Substitutions in a minibinder against a Chloroflexota NYN domain protein

The surface covered by the binder consisted mainly of helices, with a strand and several loops alongside, and offered exposed nonpolar side chains bordered by charged ones. It belonged to an NYN domain-containing protein from Chloroflexota. The starting minibinder had 79 residues, arranged as a short strand and two helices between acidic tails.

Target sequence: MSNNYKHDYEIRDDERVAIFIDGSNLYHSLEENCRRHDVDFGAFSAKLAAGRPHLRTYYYNVLRDPDRNHQAYQDQQKFLTALHSTPYLEVRLGASKLRGDVPVEKGVDIMIATDFLKMAWNDLYDTGILVSGDADFSYAVQAVKDLGKHVVVAAFPANLSKELGQVADSKVNFTPEYFTDIWSRRRGPDRSGSYNNNDQGRRFGRPSPSRPRQPEDTVLDRNRRFDERDDNFS

Starting binder: MRDDDDDDDYYEVYTMDEYKDELKKELRRLLREIKDAIKHNPRNPHFAKALIEIVEKLLEEIDEYLDEDEDDDDDDDRR

This is the structural model for those sequences.
């Protein structure tokens, strides 16, 4: 009999796994604990899924405001483009409150909680892995558990709120060693440094419907749609 | 062949109002689904009530939280 279920929880091979990444929380946690943030998110997702069927990873952050800091915006776009090429990963961007007097991730937490609840309610996953330590998710975690889903929270212990850790079914306690085989650059930290999910955006973003995963999302030219019926079906 | 001009918009910027509307729409749909489930097959009515309260709280926070990004804060100066 062990009190270690929250840490040594057994993984069932047939559980469908969905992963929800609070991008800014993870970025700051990685900088604080590892002094780098260049995670290969495909490898990260695979490691978190631990051999279970991986439904999808959702990455949430704020879109940088090009008018406030155009270089940070461009750096973020390069990061997001690379992230978008990761199989089974979707990016969902929100806006932050203005700097200085409010937390930067307003709106993002609501997006995560909404998706977490919605997808549990629609039975799209069996295990939800929340990559964040923020206590503001405790309500959503409890609700998803009560829908019969397993909830795992993944965070560095230093960045995990006690409330969130208590409500989750189990935890993945990150350490710097957890990431040694999943950095995207083996030789050292990413020298561009600040482009990776730095906060301070003022606008929400959404995935473009035409690029990420649907070749038929090009709606600009009706001739290129398969409604080009000139001779289809003759 | 302009197959890529819209591809540069794959992370389009929502306006705050558009984002608020999308979140509210999703939460209201979820709320209706939960209420319907309670009526037709309540597995745990106490839990379903708690879930409704969470969704309603999120709807309320959208109005107050996200409006601060666009609204003023001149009420801060009220004493």
């Amino acid at each position: 009999m062990s009190n270690n279920y929250k840490h040594d929880y057994e993984i069932r091979d047939d559980e469908r796994v969905a992963i929800f990444i609070d991008g800014s929380n993870l970025y700051h946690s990685l900088e604080e604990n590892c002094r780098r943030h260049d995670v290969d998110f495909g490898a990260f997702s695979a490691k978190l899924a631990a051999g279970r069927p991986h439904l999808r990873t959702y990455y949430y952050n704020v879109l940088r405001d090009p008018d406030r800091n155009h270089q940070a915006y461009q750096d973020q776009q390069k990061f997001l483009t690379a992230l978008h090429s990761t199989p089974y990963l979707e990016v969902r961007l929100g806006a932050s409150k203005l700097r200085g007097d409010v937390p930067v991730e307003k709106g993002v937490d609501i997006m995560i909680a909404t998706d977490f609840l919605k997808m549990a309610w629609n039975d799209l996953y069996d295990t939800g892995i929340l990559v964040s330590g923020d206590a503001d998710f405790s309500y959503a975690v409890q609700a998803v558990k009560d829908l019969g889903k397993h909830v795992v929270v993944a965070a560095f212990p230093a960045n995990l709120s006690k409330e969130l850790g208590q409500v989750a079914d189990s935890k993945v306690n990150f350490t710097p060693e957890y990431f040694t085989d999943i950095w995207s650059r083996r030789r050292g930290p990413d020298r561009s440094g600040s482009y990776n999910n730095n906060d301070q955006g003022r606008r929400f973003g959404r995935p473009s419907p035409s690029r990420p995963r649907q070749p038929e999302d090009t709606v600009l030219d009706r001739n290129r749609r398969f409604d080009e019926r000139d001779d289809n079906f003759s | 062949m302009r197959d890529d001009d819209d591809d540069d918009d794959y992370y389009e910027v929502y306006t705050m109002d558009e984002y608020k509307d999308e979140l509210k729409k999703e939460l209201r749909r979820l709320l209706r689904e939960i209420k319907d489930a309670i009526k037709h097959n309540p597995r745990n009515p106490h839990f379903a009530k708690a879930l409704i309260e969470i969704v309603e709280k999120l709807l309320e926070e959208i109005d107050e939280y996200l409006d601060e990004d666009e609204d003023d804060d001149d009420d801060d100066d009220r004493r």

All structures and changes in binding came from computation, not experiment. Each step made substitutions in the parent, meaning the best binder up to that point.

Step 1 made D76E in the binder's C-terminal tail, where Asp76 had no lasting contact with the target. The predicted effect was neutral, and the parent was kept. Although the modelled binding arrangement moved, Glu76 also found no partner.

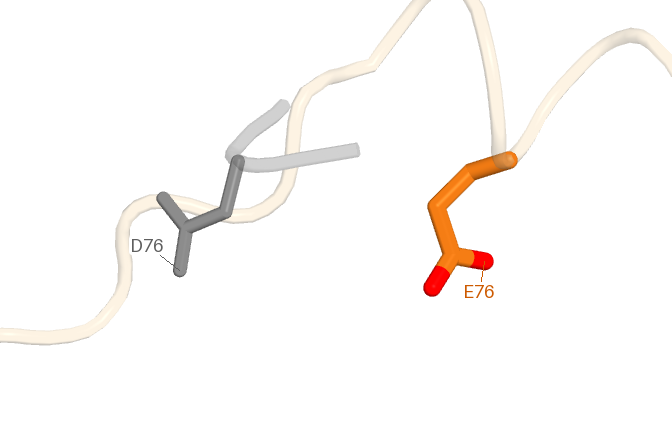
D76E, with the old side chain gray and the new one orange; target residues, blue in the close-ups, are too distant to appear here. Throughout, dashed lines are the polar contacts of just the one model drawn; only those that persist from model to model count as bonds in the text.

Step 2, M1A, shortened the binder's first residue, which likewise had no regular partner. The variant ranked about level with the parent and was set aside. Ala1 also stayed free of the target.

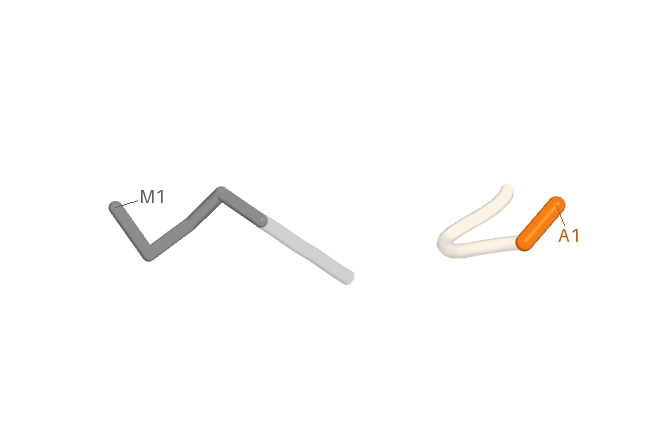
M1A, with no target residue near enough to draw.

In step 3, E68Y replaced a loop glutamate that made no consistent target contact. The variant was inferior by the score and was dropped. It could not be placed reliably on the target, so the cause remained unclear.

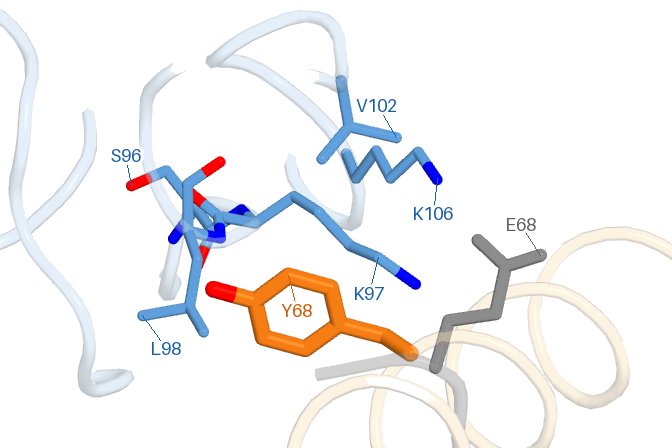
E68Y overlaid on the parent's pose, near target Ser96, Lys97, Leu98, Val102 and Lys106.

Step 4 introduced A50R in the binder's second helix, where Ala50 had not engaged the target. This substitution was expected to enhance affinity and was carried forward. The binder shifted, and Arg50 formed a salt bridge with target Asp146. The long, positive side chain probably reached an acidic group that alanine could not use.

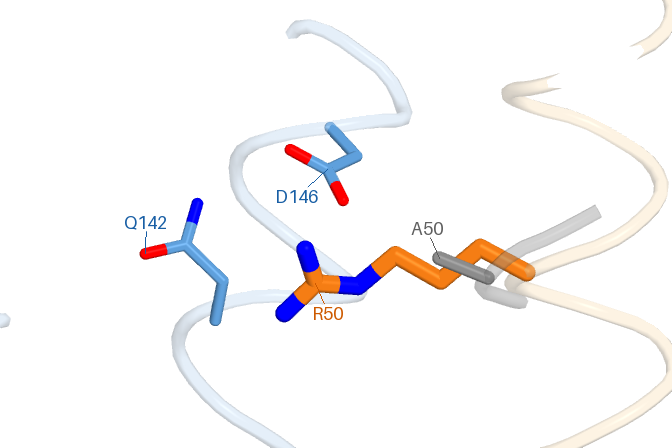
A50R beside target Gln142 and Asp146.

Step 5, M16P, altered a methionine at the start of the first helix that rested against target Ala95 and Lys97. Predicted binding was essentially unchanged, and the parent stayed. Pro16 only grazed target Ala95. Proline is often accommodated at the beginning of a helix, which may explain the tolerance.

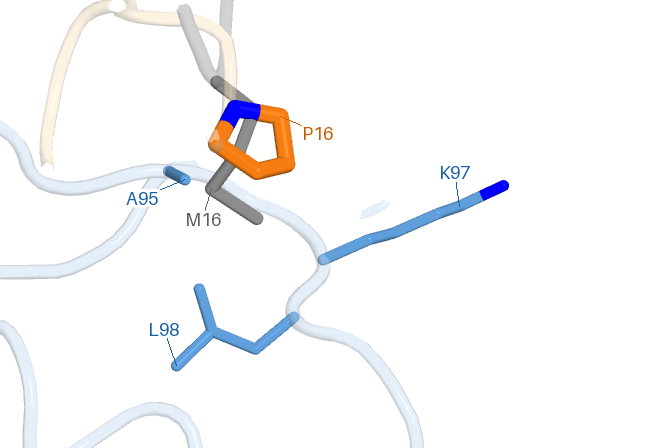
M16P with target Ala95, Lys97 and Leu98.

Step 6 combined T15S/Y19M. Binder Thr15, in the strand, had no stable contact, while Tyr19, in the first helix, lay against target Gly94, Ala95, Gly107 and Met111 and hydrogen-bonded to the Gly107 backbone. The pair ranked far better and became the parent. Ser15 brushed target Ala95, and Met19 covered target Gly94, Gly107 and Met111. In the shifted complex, binder Glu12 gained a salt bridge to target Arg92 and a backbone hydrogen bond to target Leu93, which binder Val13 also touched. Flexible methionine may have fitted the glycine-lined patch better and let the strand settle, but neither substitution was tested alone.

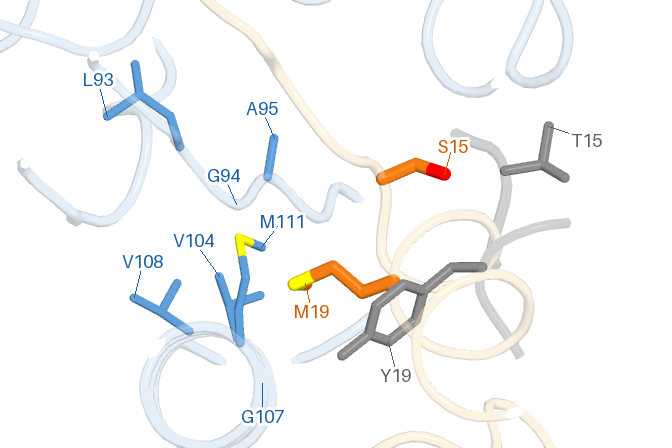
T15S/Y19M among target Leu93, Gly94, Ala95, Val104, Gly107, Val108 and Met111.

In step 7, M19A trimmed the methionine lying over target Gly94, Gly107 and Met111. The variant was expected to be a much weaker binder and was discarded. No dependable bound arrangement emerged; presumably alanine was too small to fill the space that methionine or tyrosine had occupied.

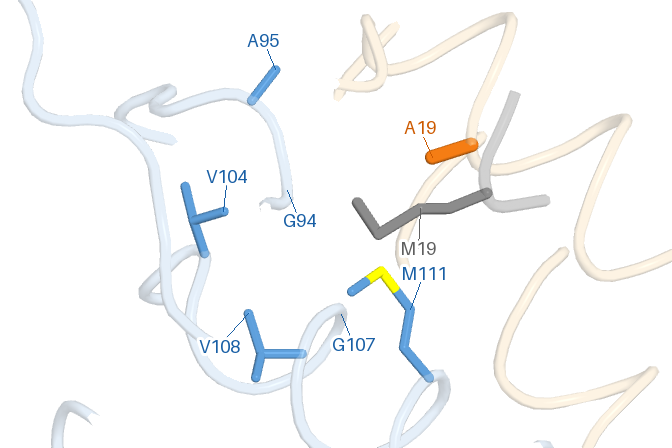
M19A with target Gly94, Ala95, Val104, Gly107, Val108 and Met111.

Step 8, L30R, changed a first-helix leucine that contacted target Leu117 and Trp121. The predicted effect was strongly negative, so leucine stayed. The binder's placement became uncertain, plausibly because burying a charge against these nonpolar side chains is costly.

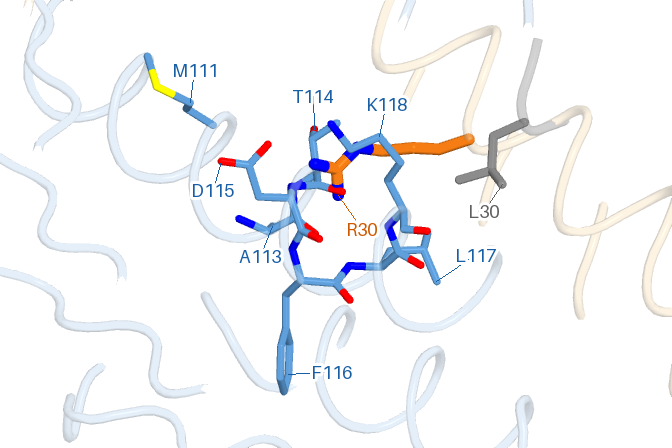
L30R overlaid on the parent's pose, with target Met111 and Ala113 through Lys118.

Step 9 paired A37L/Y65D. Binder Ala37, in the first helix, touched target Trp121, and binder Tyr65, in the second, lay along target Lys106. The variant was far inferior by the score and was not kept. Both new residues retained those partners, but binder Glu61 traded its salt bridge with target Lys106 for a hydrogen bond to target Tyr139, and binder Arg50 left target Gln142. Either crowding at the tryptophan or loss of the tyrosine ring could have displaced the helices.

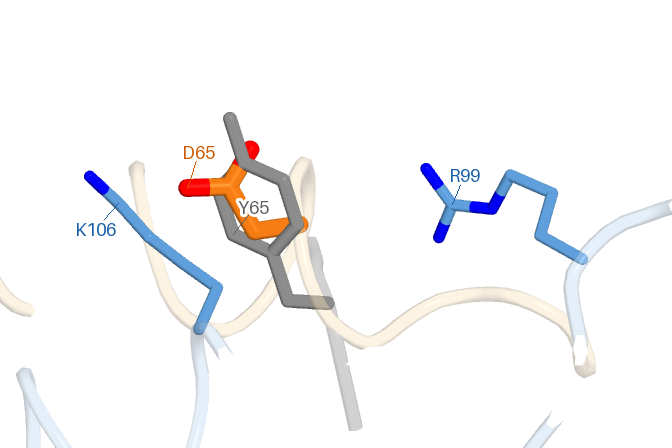
Y65D near target Arg99 and Lys106.

Step 10 made L27V where the first helix met target Thr114. It was expected to reduce affinity greatly, and the parent was retained. Val27 still touched that threonine, but the binder moved: its Glu12 lost the salt bridge to target Arg92, and its Met16 lost a backbone hydrogen bond to target Ala95 and contact with target Pro103. Valine is shorter and less suited to helices, so the change may have disturbed how the whole binder sat.

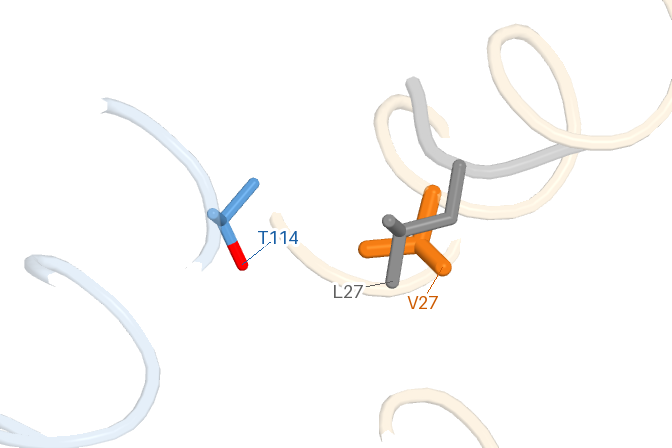
L27V at target Thr114, with the parent overlaid on the new pose.

In step 11, V13F enlarged a strand residue that contacted target Leu63 and Leu93. The variant ranked worse and was dropped. Phe13 merely skimmed target Leu93, Gly94 and Ala95, while binder Glu12 and Tyr14 lost their backbone hydrogen bonds to target Leu93. The ring apparently disrupted strand pairing, and a new salt bridge from binder Asp69 to target Lys97 did not compensate.

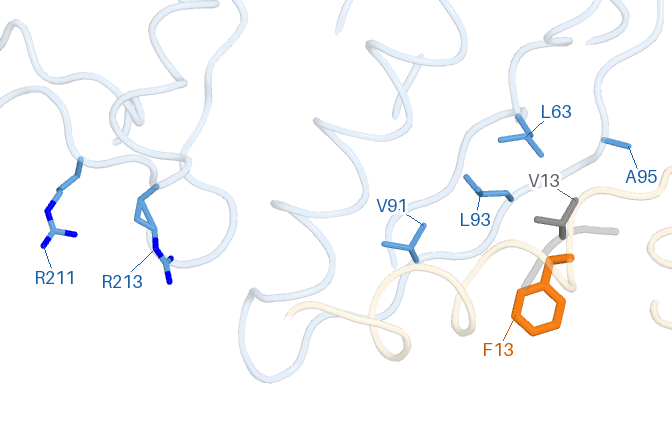
V13F with target Leu63, Val91, Leu93, Ala95, Arg211 and Arg213.

Step 12 tested Y14E/E22F. Binder Tyr14 lay against target Arg92 and Met111 and made backbone hydrogen bonds to target Leu93 and Ala95; binder Glu22, in the first helix, had no regular partner. The predicted effect was negative, leaving the parent in place. Glu14 hardly reached target Ala95, Phe22 remained unengaged, and binder Tyr11 and Val13 now paired with target Leu93. Losing the tyrosine ring may have let the strand slip, although the two substitutions were not separated.

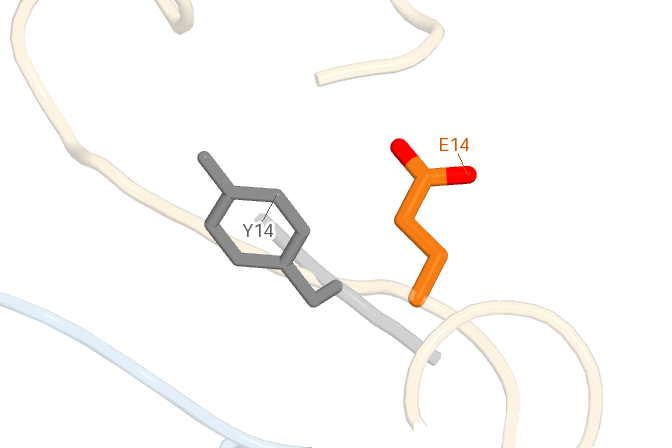
Y14E, with the parent overlaid on the new pose and no target residue within drawing range.

Step 13, Y10R, replaced a loop tyrosine resting on target His84. The score was about the same, and tyrosine was kept. Arg10 touched the same histidine, suggesting that this contact did not require a ring.

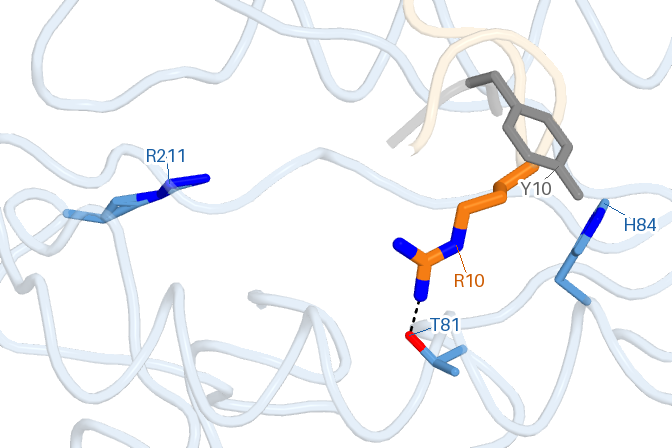
Y10R near target Thr81, His84 and Arg211.

Step 14 made I34V, removing one carbon from a first-helix residue that touched target Trp121. The variant was expected to be a stronger binder and became the parent. Val34 kept the tryptophan contact while the second helix resettled: binder Arg50 gained target Ala143, binder Ile54 moved from that alanine to target Leu117, and some other contacts lapsed. The smaller side chain may have allowed a better fit, though the contacts alone did not establish why.

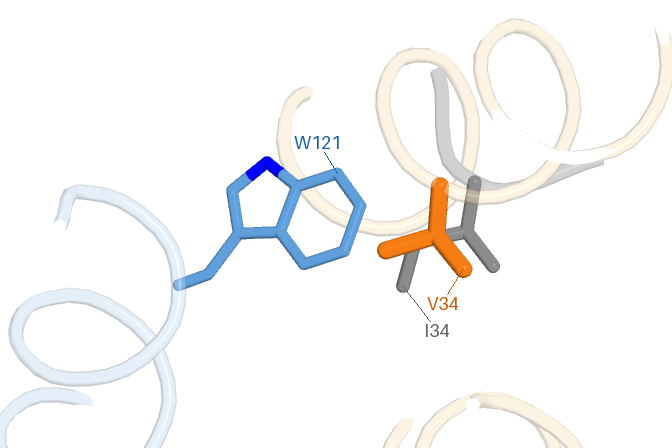
I34V against target Trp121.

In step 15, M19E/L51A changed both binder helices. Met19 covered target Gly94, Gly107 and Met111, while Leu51 nestled among target Leu117, Trp121, Ala143 and Leu147. The pair ranked far worse and was discarded. No reliable complex was obtained. A buried charge at position 19, a cavity at position 51, or both could have been responsible.

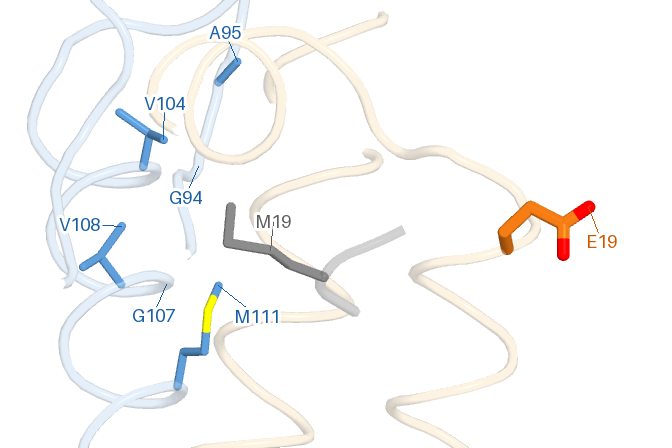
M19E overlaid on the parent's pose, with target Gly94, Ala95, Val104, Gly107, Val108 and Met111.

Step 16, E53S, shortened a second-helix glutamate that hydrogen-bonded to target Tyr139. It was expected to reduce affinity and was not adopted. Ser53 made no persistent contact, probably being too short to reach the tyrosine, and the repositioned binder also lost the salt bridge from its Glu12 to target Arg92.

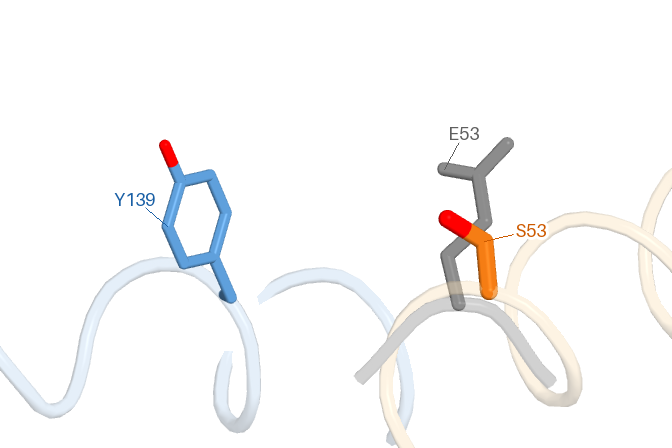
E53S beside target Tyr139.

The best design was therefore the product of step 14, carrying T15S/Y19M/I34V/A50R. It ranked far better than the starting binder, and its interface was predicted with confidence.

Final binder: MRDDDDDDDYYEVYSMDEMKDELKKELRRLLREVKDAIKHNPRNPHFAKRLIEIVEKLLEEIDEYLDEDEDDDDDDDRR

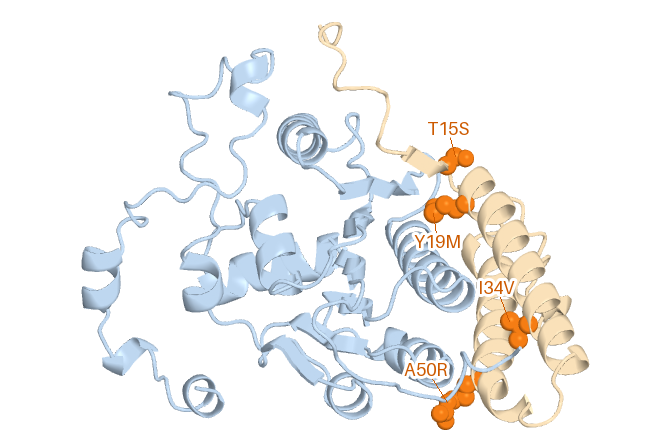
The final complex, with the target pale blue, the binder pale orange and the side chains changed by T15S/Y19M/I34V/A50R as orange spheres.

Overall, the predictions favored a binder strand paired with target residues 91 to 95, with Glu12 beside target Arg92, a compact Val13 and probably an aromatic Tyr14. In the first helix they favored methionine at 19, introduced together with Ser15, over the target's glycines; leucines at 27 and 30; and valine rather than isoleucine at 34 against target Trp121. In the second helix they favored long polar side chains, Arg50 for target Asp146 and Glu53 for target Tyr139. Support for keeping binder Ala37, Leu51 and Tyr65 came only from paired substitutions. The predictions disfavored charge in the nonpolar interface, short side chains at binder positions 19, 27 and 53, and aromatic replacements at 13 and 68.